The target is a DUF3088 domain-containing protein from Sphingopyxis witflariensis, or possibly one domain of it, and the binder is a helical miniprotein of 77 residues.

Target sequence: MQLLDARRDDGSPGRDANRPRRFPTGAGRRFTCGSARGHRRCSIVSGDIWMQPTLYLLAPSLDEQPLVCPECALIEGIMAYYPAIRGAVAVKRIGFSRPRADLVAALGEPHQSAPVVIFPAGADAPAAAHAGLDGKRFLAGGEAIAAYFADLGLAGRLAS

Starting binder: SQSELQRRLTRLLARRKGSLDSPEFAREVARIFKEVMPDRLKEGIEAFLNSPMMRAIFESRGASRENFERAIEEALS

The predicted pose of the binder on its target:
């Protein structure tokens, strides 16, 4: 069973040690970004040029509700095959019970299905994404989300 | 604009099937940054490479960040 990767926690030191090196000195131009605005112009490109979306999944359980969401299981399986996805999006696992507060707040009461990827306001979202609340967009369902990951090259495409 | 940059880079990634550390890919990335943020090219490219999304895409496609950095420096020179 490869459902969970308990031997690979987030922030594993061995994985970080194998990351590519910093920008080499071959960049040619020295630049600095101070913590105060007083002595150098910082880039207006704040940290991440990709406004990070959040993937919501229903957590499986064997407790009082021994349920699994089949489309969430599909996405969990894709992430098991392509573990880098966990770094690309923020992943949240929530309960089956309604109301699902995070989804209601972001998307409105009618849009509480999972799996769902929510794009923050102002972020570019795929054309297939639907409108949520307050400028947010979302992709719902295992098929749409898998296609999104494949289009970015984070995963293989679902076989037909 | 950041949204424009993300859109153009996403379309480029969707078209590209091979490795991302080739000179051809680096030239396409350089072109996008030159058109969208010409006055902050190197800062923008560094932020691009450091984003969690791009780190994940490079990892998933087996692309060398070091090789891309060399290729993009050539494309900018």
């Amino acid at each position: 069973m490869q459902l969970l990767d308990a031997r690979r926690d987030d922030g594993s030191p061995g994985r970080d040690a194998n990351r590519p090196r910093r920008f080499p000195t071959g960049a040619g131009r020295r630049f600095t970004c101070g913590s105060a605005r007083g002595h150098r112009r910082c880039s207006i490109v704040s940290g991440d040029i990709w406004m990070q979306p959040t993937l919501y999944l229903l957590a499986p359980s064997l407790d009082e509700q021994p349920l699994v969401c089949p489309e969430c299981a599909l996405i969990e399986g894709i992430m098991a095959y392509y573990p880098a996805i966990r770094g690309a999006v923020a992943v949240k696992r929530i309960g089956f019970s309604r109301p699902r507060a995070d989804l209601v707040a972001a998307l409105g009461e009618p849009h509480q299905s999972a799996p769902v990827v929510i794009f923050p306001a102002g972020a570019d979202a795929p054309a297939a994404a639907h409108a949520g609340l307050d400028g947010k967009r979302f992709l719902a369902g295992g098929e749409a989300i898998a296609a999104y990951f494949a289009d970015l090259g984070l995963a293989g495409r679902l076989a037909s | 604009s950041q949204s424009e940059l993300q859109r153009r880079l996403t379309r480029l990634l969707a078209r590209r099937k091979g490795s991302l550390d080739s000179p051809e890919f680096a030239r396409e990335v350089a072109r996008i940054f030159k058109e969208v943020m010409p006055d902050r090219l190197k800062e923008g490219i560094e932020a691009f490479l450091n984003s969690p999304m791009m780190r994940a895409i490079f990892e998933s496609r087996g692309a060398s960040r070091e090789n891309f950095e060399r290729a993009i420096e050539e494309a900018l020179s």

The site on the target includes the stretch from Cys42 to Pro53, along with Ala84, Ala88, Asp124 and Leu152 to Leu154. All structures and binding changes here are computed, not measured. Each round is compared with the reference, the best design so far, which is initially the starting binder.

Due to L13M + E46D in round 1, the predicted interaction is severely undermined. In the reference, binder Leu13 rests on target Trp50 and binder Glu46 on target Phe31. Methionine is more flexible and aspartate shorter, so either contact might suffer, but the variant has no reliable placement to inspect.

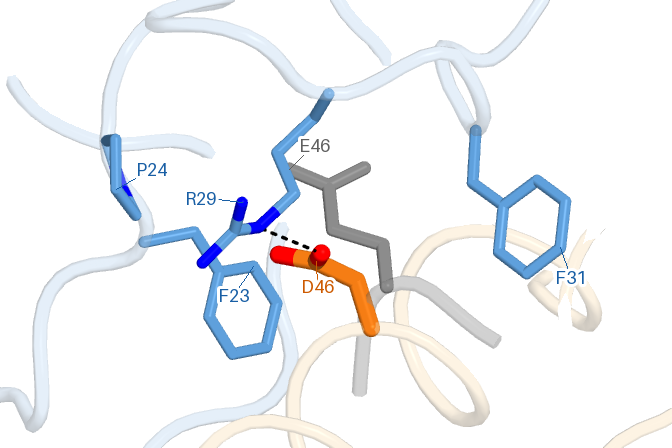
E46D beside target Phe23, Pro24, Arg29 and Phe31, with the old side chain gray, the new one orange and target residues blue. Here and below, any dashes link polar atoms that lie close in one sampled model; the text counts only contacts that most of the models share.

If S51T + E59W + E66Q is introduced in round 2, binding is expected to weaken sharply. Of these binder positions, only Glu59 has a substantial contact, with target Ala84. A bulky indole may fit poorly there, although the complex is too uncertain to confirm this.

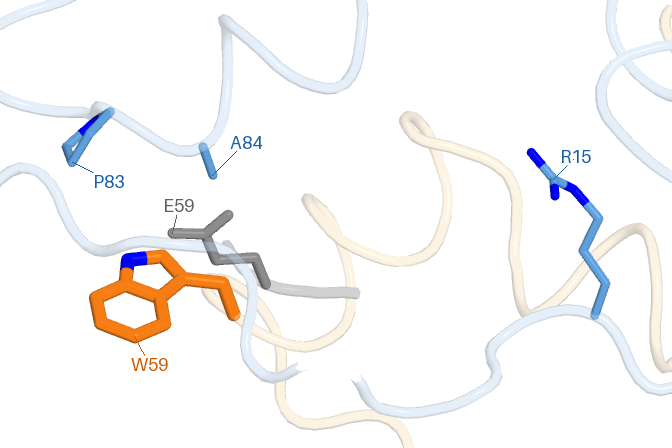
E59W near target Arg15, Pro83 and Ala84.

The A56V + E73L variant of round 3 is seemingly a far weaker binder in the model, with no settled position. Binder Ala56 lies against target Ala84 and Ala88, where a branched side chain could hold the surfaces apart. Binder Glu73 only grazes target Pro24.

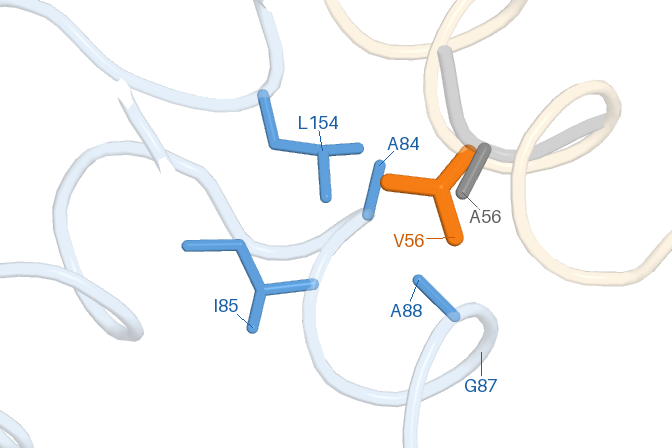
A56V overlaid on the reference pose, near target Ala84, Gly87 and Ala88.

In round 4, R40S + G44F greatly undermines the computed interaction, leaving the arrangement unresolved. Binder Arg40 hydrogen-bonds to the backbone of target Cys42 and leans on Ile44, a reach that serine lacks. The second swap adds a rigid ring where the binder's glycine skims target Val45.

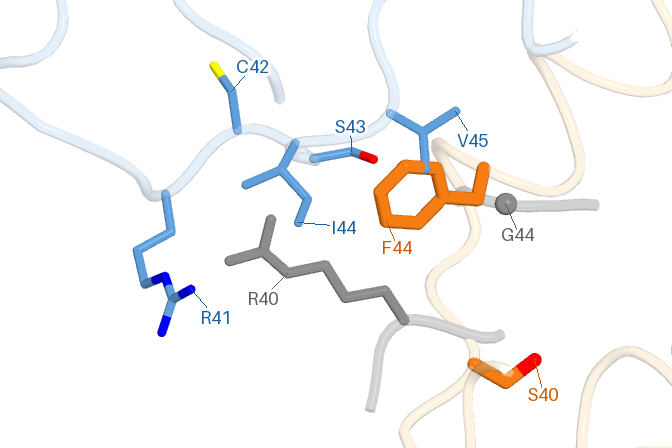
R40S + G44F overlaid on the reference pose, along target Arg41 to Val45.

With R7N + E59W + R61N in round 5, predicted binding falls steeply and no dependable complex emerges. Binder Arg7 contacts target Asp124, while binder Arg61 hydrogen-bonds to the backbone of target Leu152. Asparagine is shorter and uncharged, so it may replace neither, and the recurring tryptophan is also a suspect.

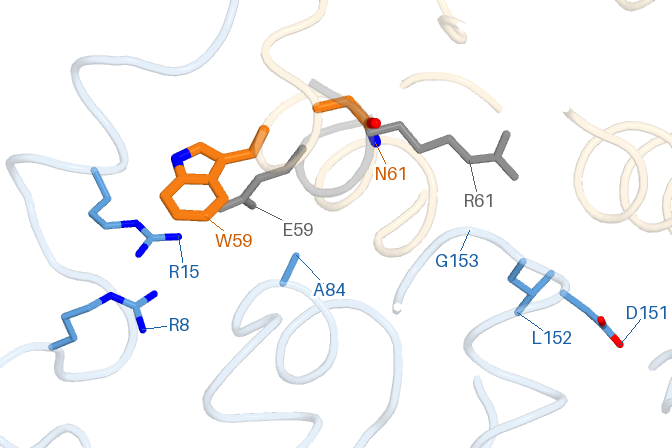
R61N and E59W overlaid on the reference pose, near target Ala84, Leu152 and Gly153.

The A14D + A56Q variant of round 6 is modelled as a much weaker binder, without a clear binding mode. The binder gains a negative charge near target Asp151 and a longer side chain facing target Ala84 and Ala88. Repulsion and crowding are both plausible.

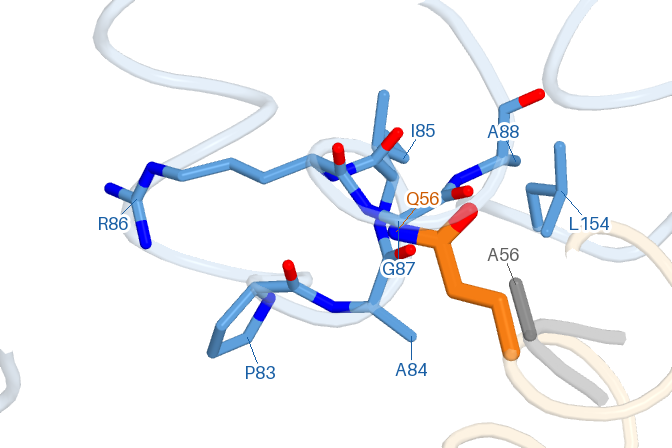
A56Q overlaid on the reference pose, near target Ala84, Gly87 and Ala88.

Due to Q2R + I57Q in round 7, the predicted interaction is badly undermined. Binder Gln2 hydrogen-bonds to the backbone of target Asp48 and lies on Ile49, and binder Ile57 covers target Leu154. The swaps alter a hydrogen-bonding group and make a hydrophobic contact polar, and the variant cannot be placed reliably.

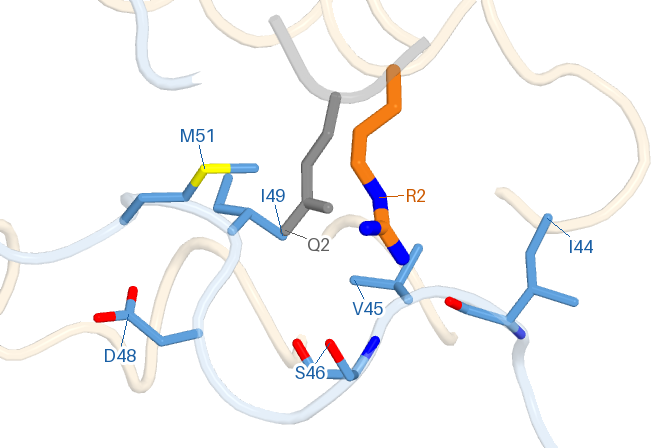
Q2R overlaid on the reference pose, near target Asp48, Ile49 and Met51.

If F48P + M53Y + R61F is introduced in round 8, binding is expected to drop markedly, and the docking becomes uncertain. Binder Met53 nestles among target Trp50, Pro53, Ala88 and Leu152, a pocket that may not accept a rigid ring. Proline can also distort the binder's third helix, and phenylalanine cannot make the side-chain hydrogen bond of binder Arg61.

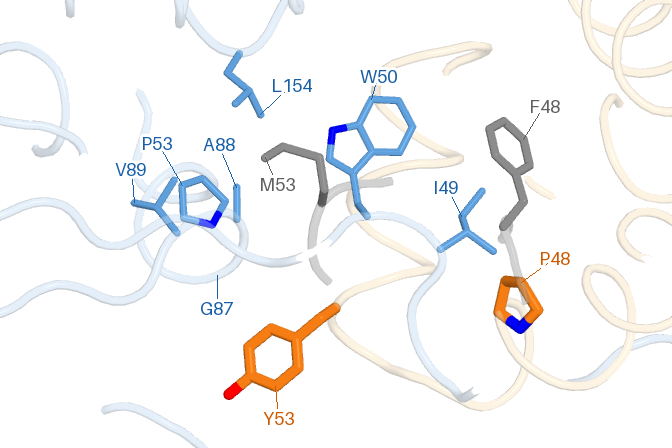
M53Y and F48P overlaid on the reference pose, near target Ile49, Trp50, Pro53 and Ala88.

The Q6K + R61Y variant of round 9 appears far weaker in the model and finds no consistent orientation. Binder Gln6 lies against target Trp50 and Asp124. Lysine might be expected to suit the acid, but any benefit is hidden, perhaps because the arginine that bonds to target Leu152 is again removed.

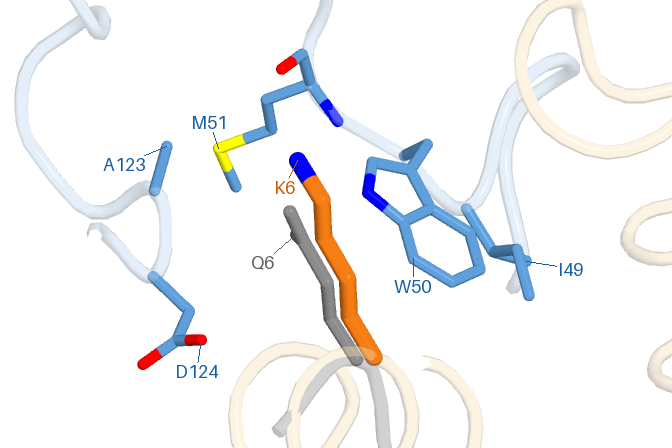
Q6K overlaid on the reference pose, near target Trp50, Met51 and Asp124.

Due to S3A + A14Q in round 10, the predicted interaction is reinforced. Binder Gln14 rests on target Asp151, which alanine only brushed, and it brings none of aspartate's like charge. Binder Ala3 remains peripheral, while binder Gln2 gains a hydrogen bond to the backbone of target Ile49 and a contact with Met51. The first helix may be better seated, though neither swap is tested alone. Both enter the reference.

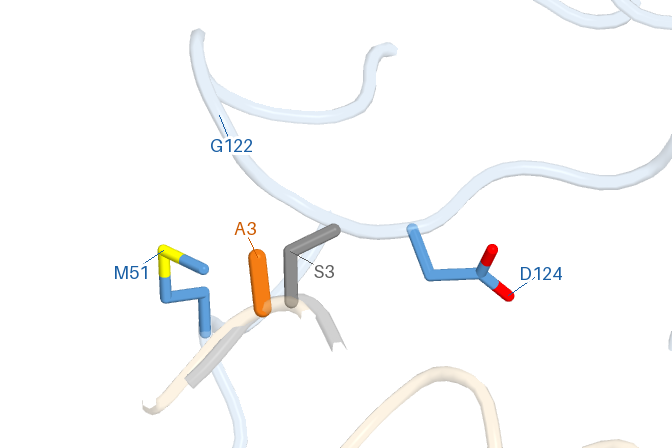
S3A near target Met51, Gly122 and Asp124.

With R7V + F48L in round 11, binding is expected to weaken. Binder Leu48 sits closer to target Ile49 than phenylalanine did, but binder Val7 hardly reaches target Asp124. Target Met51 loses its contact with binder Gln2 and its backbone hydrogen bond with binder Gln6, and binder Thr10 leaves target Trp50. These losses along the first helix apparently outweigh the gain.

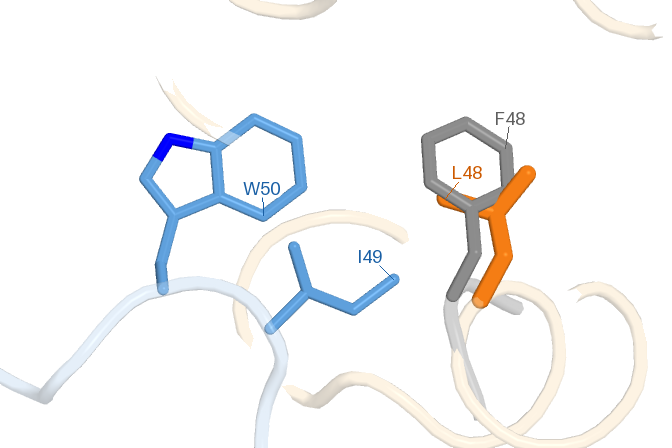
F48L near target Ile49 and Trp50, with the old binder overlaid on the new pose.

The Q2L + M53E variant of round 12 is modelled as a far weaker binder, with no trustworthy geometry. Leucine cannot reproduce the hydrogen bonds from binder Gln2 to the backbone of target Asp48 and Ile49. Glutamate puts a charge in the nonpolar pocket beside target Trp50, which is probably costly too.

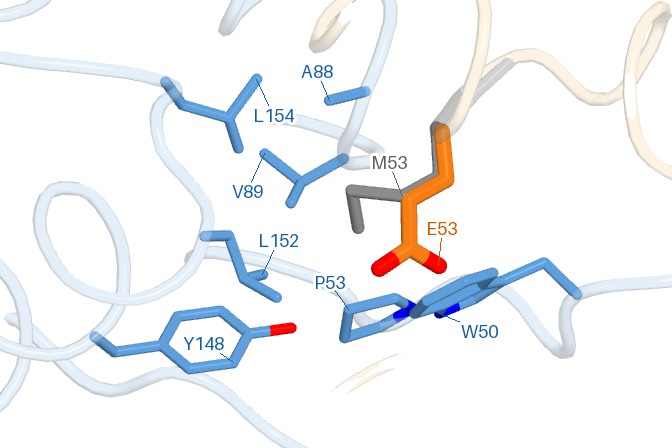
M53E overlaid on the reference pose, among target Trp50, Pro53, Ala88 and Leu152.

In round 13, G44K + S60A strengthens the computed interaction. Binder Lys44 reaches target Ile49, presumably with its aliphatic stem, where glycine had no steady contact. Binder Ala60 stays against target Leu154 but gives up serine's hydrogen bond to that backbone. The binder shifts, bringing its Gln2 onto target Asp48 and its Pro52 onto target Gln52, while its Gln6 leaves target Asp124 and its Thr10 leaves target Trp50. Both swaps favor helix formation, which may contribute, and both are carried forward.

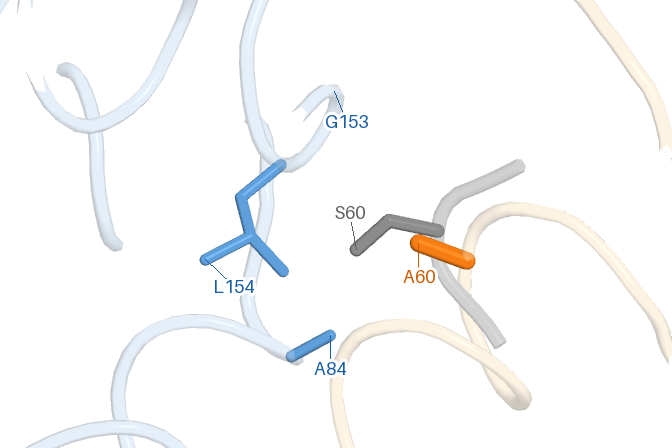
S60A near target Ala84, Gly153 and Leu154.

If A47P + P52R is introduced in round 14, predicted binding declines. Binder Arg52 makes hydrogen bonds to target Asp48 and Gln52, and binder Ala56 gains target Gly87 as the complex rearranges. However, binder Pro47 loses alanine's contact with target Val45, and binder Gln2 releases target Asp48 and Met51. The new bonds seem not to repay those losses or the possible strain of proline within a helix.

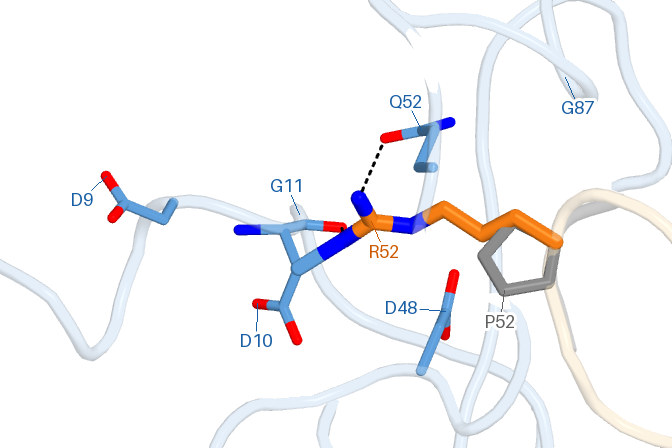
P52R near target Asp48, Gln52 and Gly87, with the old binder overlaid on the new pose.

The K44R + A56Y variant of round 15 is seemingly much weaker in the model, its placement unresolved. Arginine keeps the charge and long stem of binder Lys44, which lies on target Ile49. Tyrosine facing target Ala84 and Ala88 is the likelier cause, since every enlargement of binder Ala56 accompanies a large predicted loss, though always with another swap.

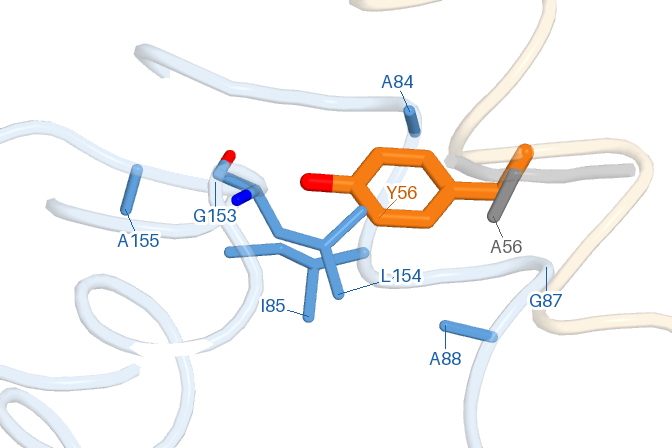
A56Y overlaid on the reference pose, near target Ala84, Ala88 and Leu154.

Due to R15Q + G18Y + S19P in round 16, the predicted interaction is reinforced. None of these positions steadily touches the target before or after, so their own contacts do not explain the gain. Elsewhere, binder Arg16 and Glu43 form hydrogen bonds to the backbones of target Ala150 and Ile44, respectively, and binder Gln6 regains target Asp124. A stiffer loop after the first helix might be responsible. All three swaps join the reference.

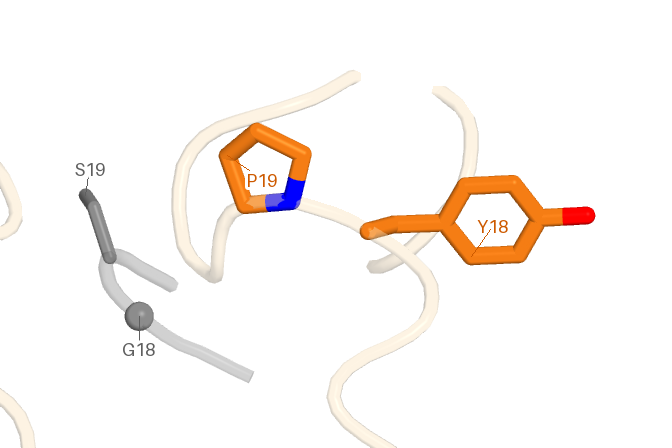
G18Y and S19P, with the old binder overlaid on the new pose and no target residue close enough to draw.

With D39E + K42R in round 17, binding is expected to stay about the same. Both swaps preserve charge, and neither binder position has a lasting target contact in either form. The reference is retained.

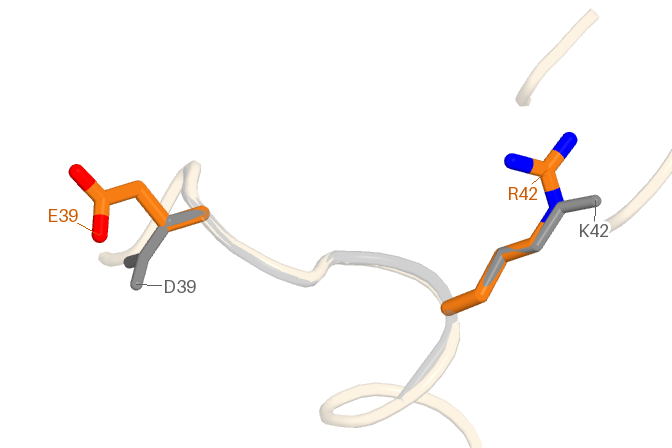
D39E + K42R, with the old binder overlaid on the new pose and no target residue close enough to draw.

The best design is that of round 16, carrying S3A + A14Q + R15Q + G18Y + S19P + G44K + S60A. It is predicted to bind far better than the starting design, with a confidently modelled interface.

Final binder: SQAELQRRLTRLLQQRKYPLDSPEFAREVARIFKEVMPDRLKEKIEAFLNSPMMRAIFEARGASRENFERAIEEALS

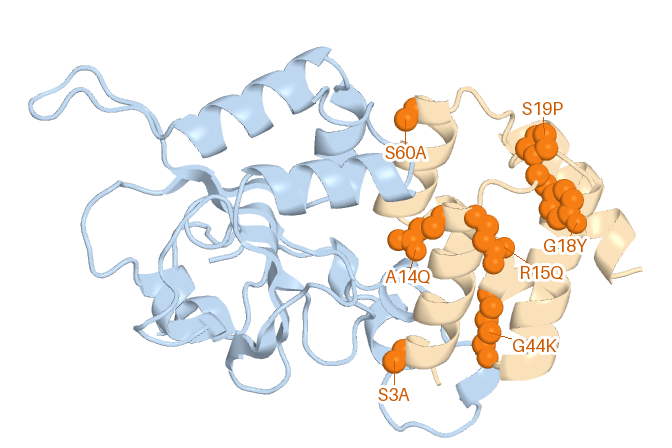
The whole final complex, with the target pale blue, the binder pale orange and side chains that differ from the start as orange spheres.

The predictions favor a binder that covers the target's hydrophobic residues. Target Ile49 is met by binder Leu5, Phe33, Phe48 and the stem of Lys44, and target Trp50 by binder Leu13, Phe48 and Met53. The pocket around binder Met53 appears to suit a flexible nonpolar side chain. Binder Ala56 is best kept small against target Ala84 and Ala88, with nonpolar Ile57 and Ala60 on target Leu154.

Around this core, the predictions favor long polar side chains that reach the target's backbone: binder Gln2 to target Gly47 and Asp48, Gln6 to Met51, Arg16 to Ala150, Arg40 to Cys42, Glu43 to Ile44 and Arg61 to Leu152. Binder Arg7 and Gln14 suit target Asp124 and Asp151, respectively.

Because swaps are always made in groups, the cautions are inferences. The predictions argue against bulk at binder positions 56 and 59, a ring or charge at 53, an acid at 14, proline at 47 or 48, and replacement of binder Gln2, Arg7, Arg40 or Arg61.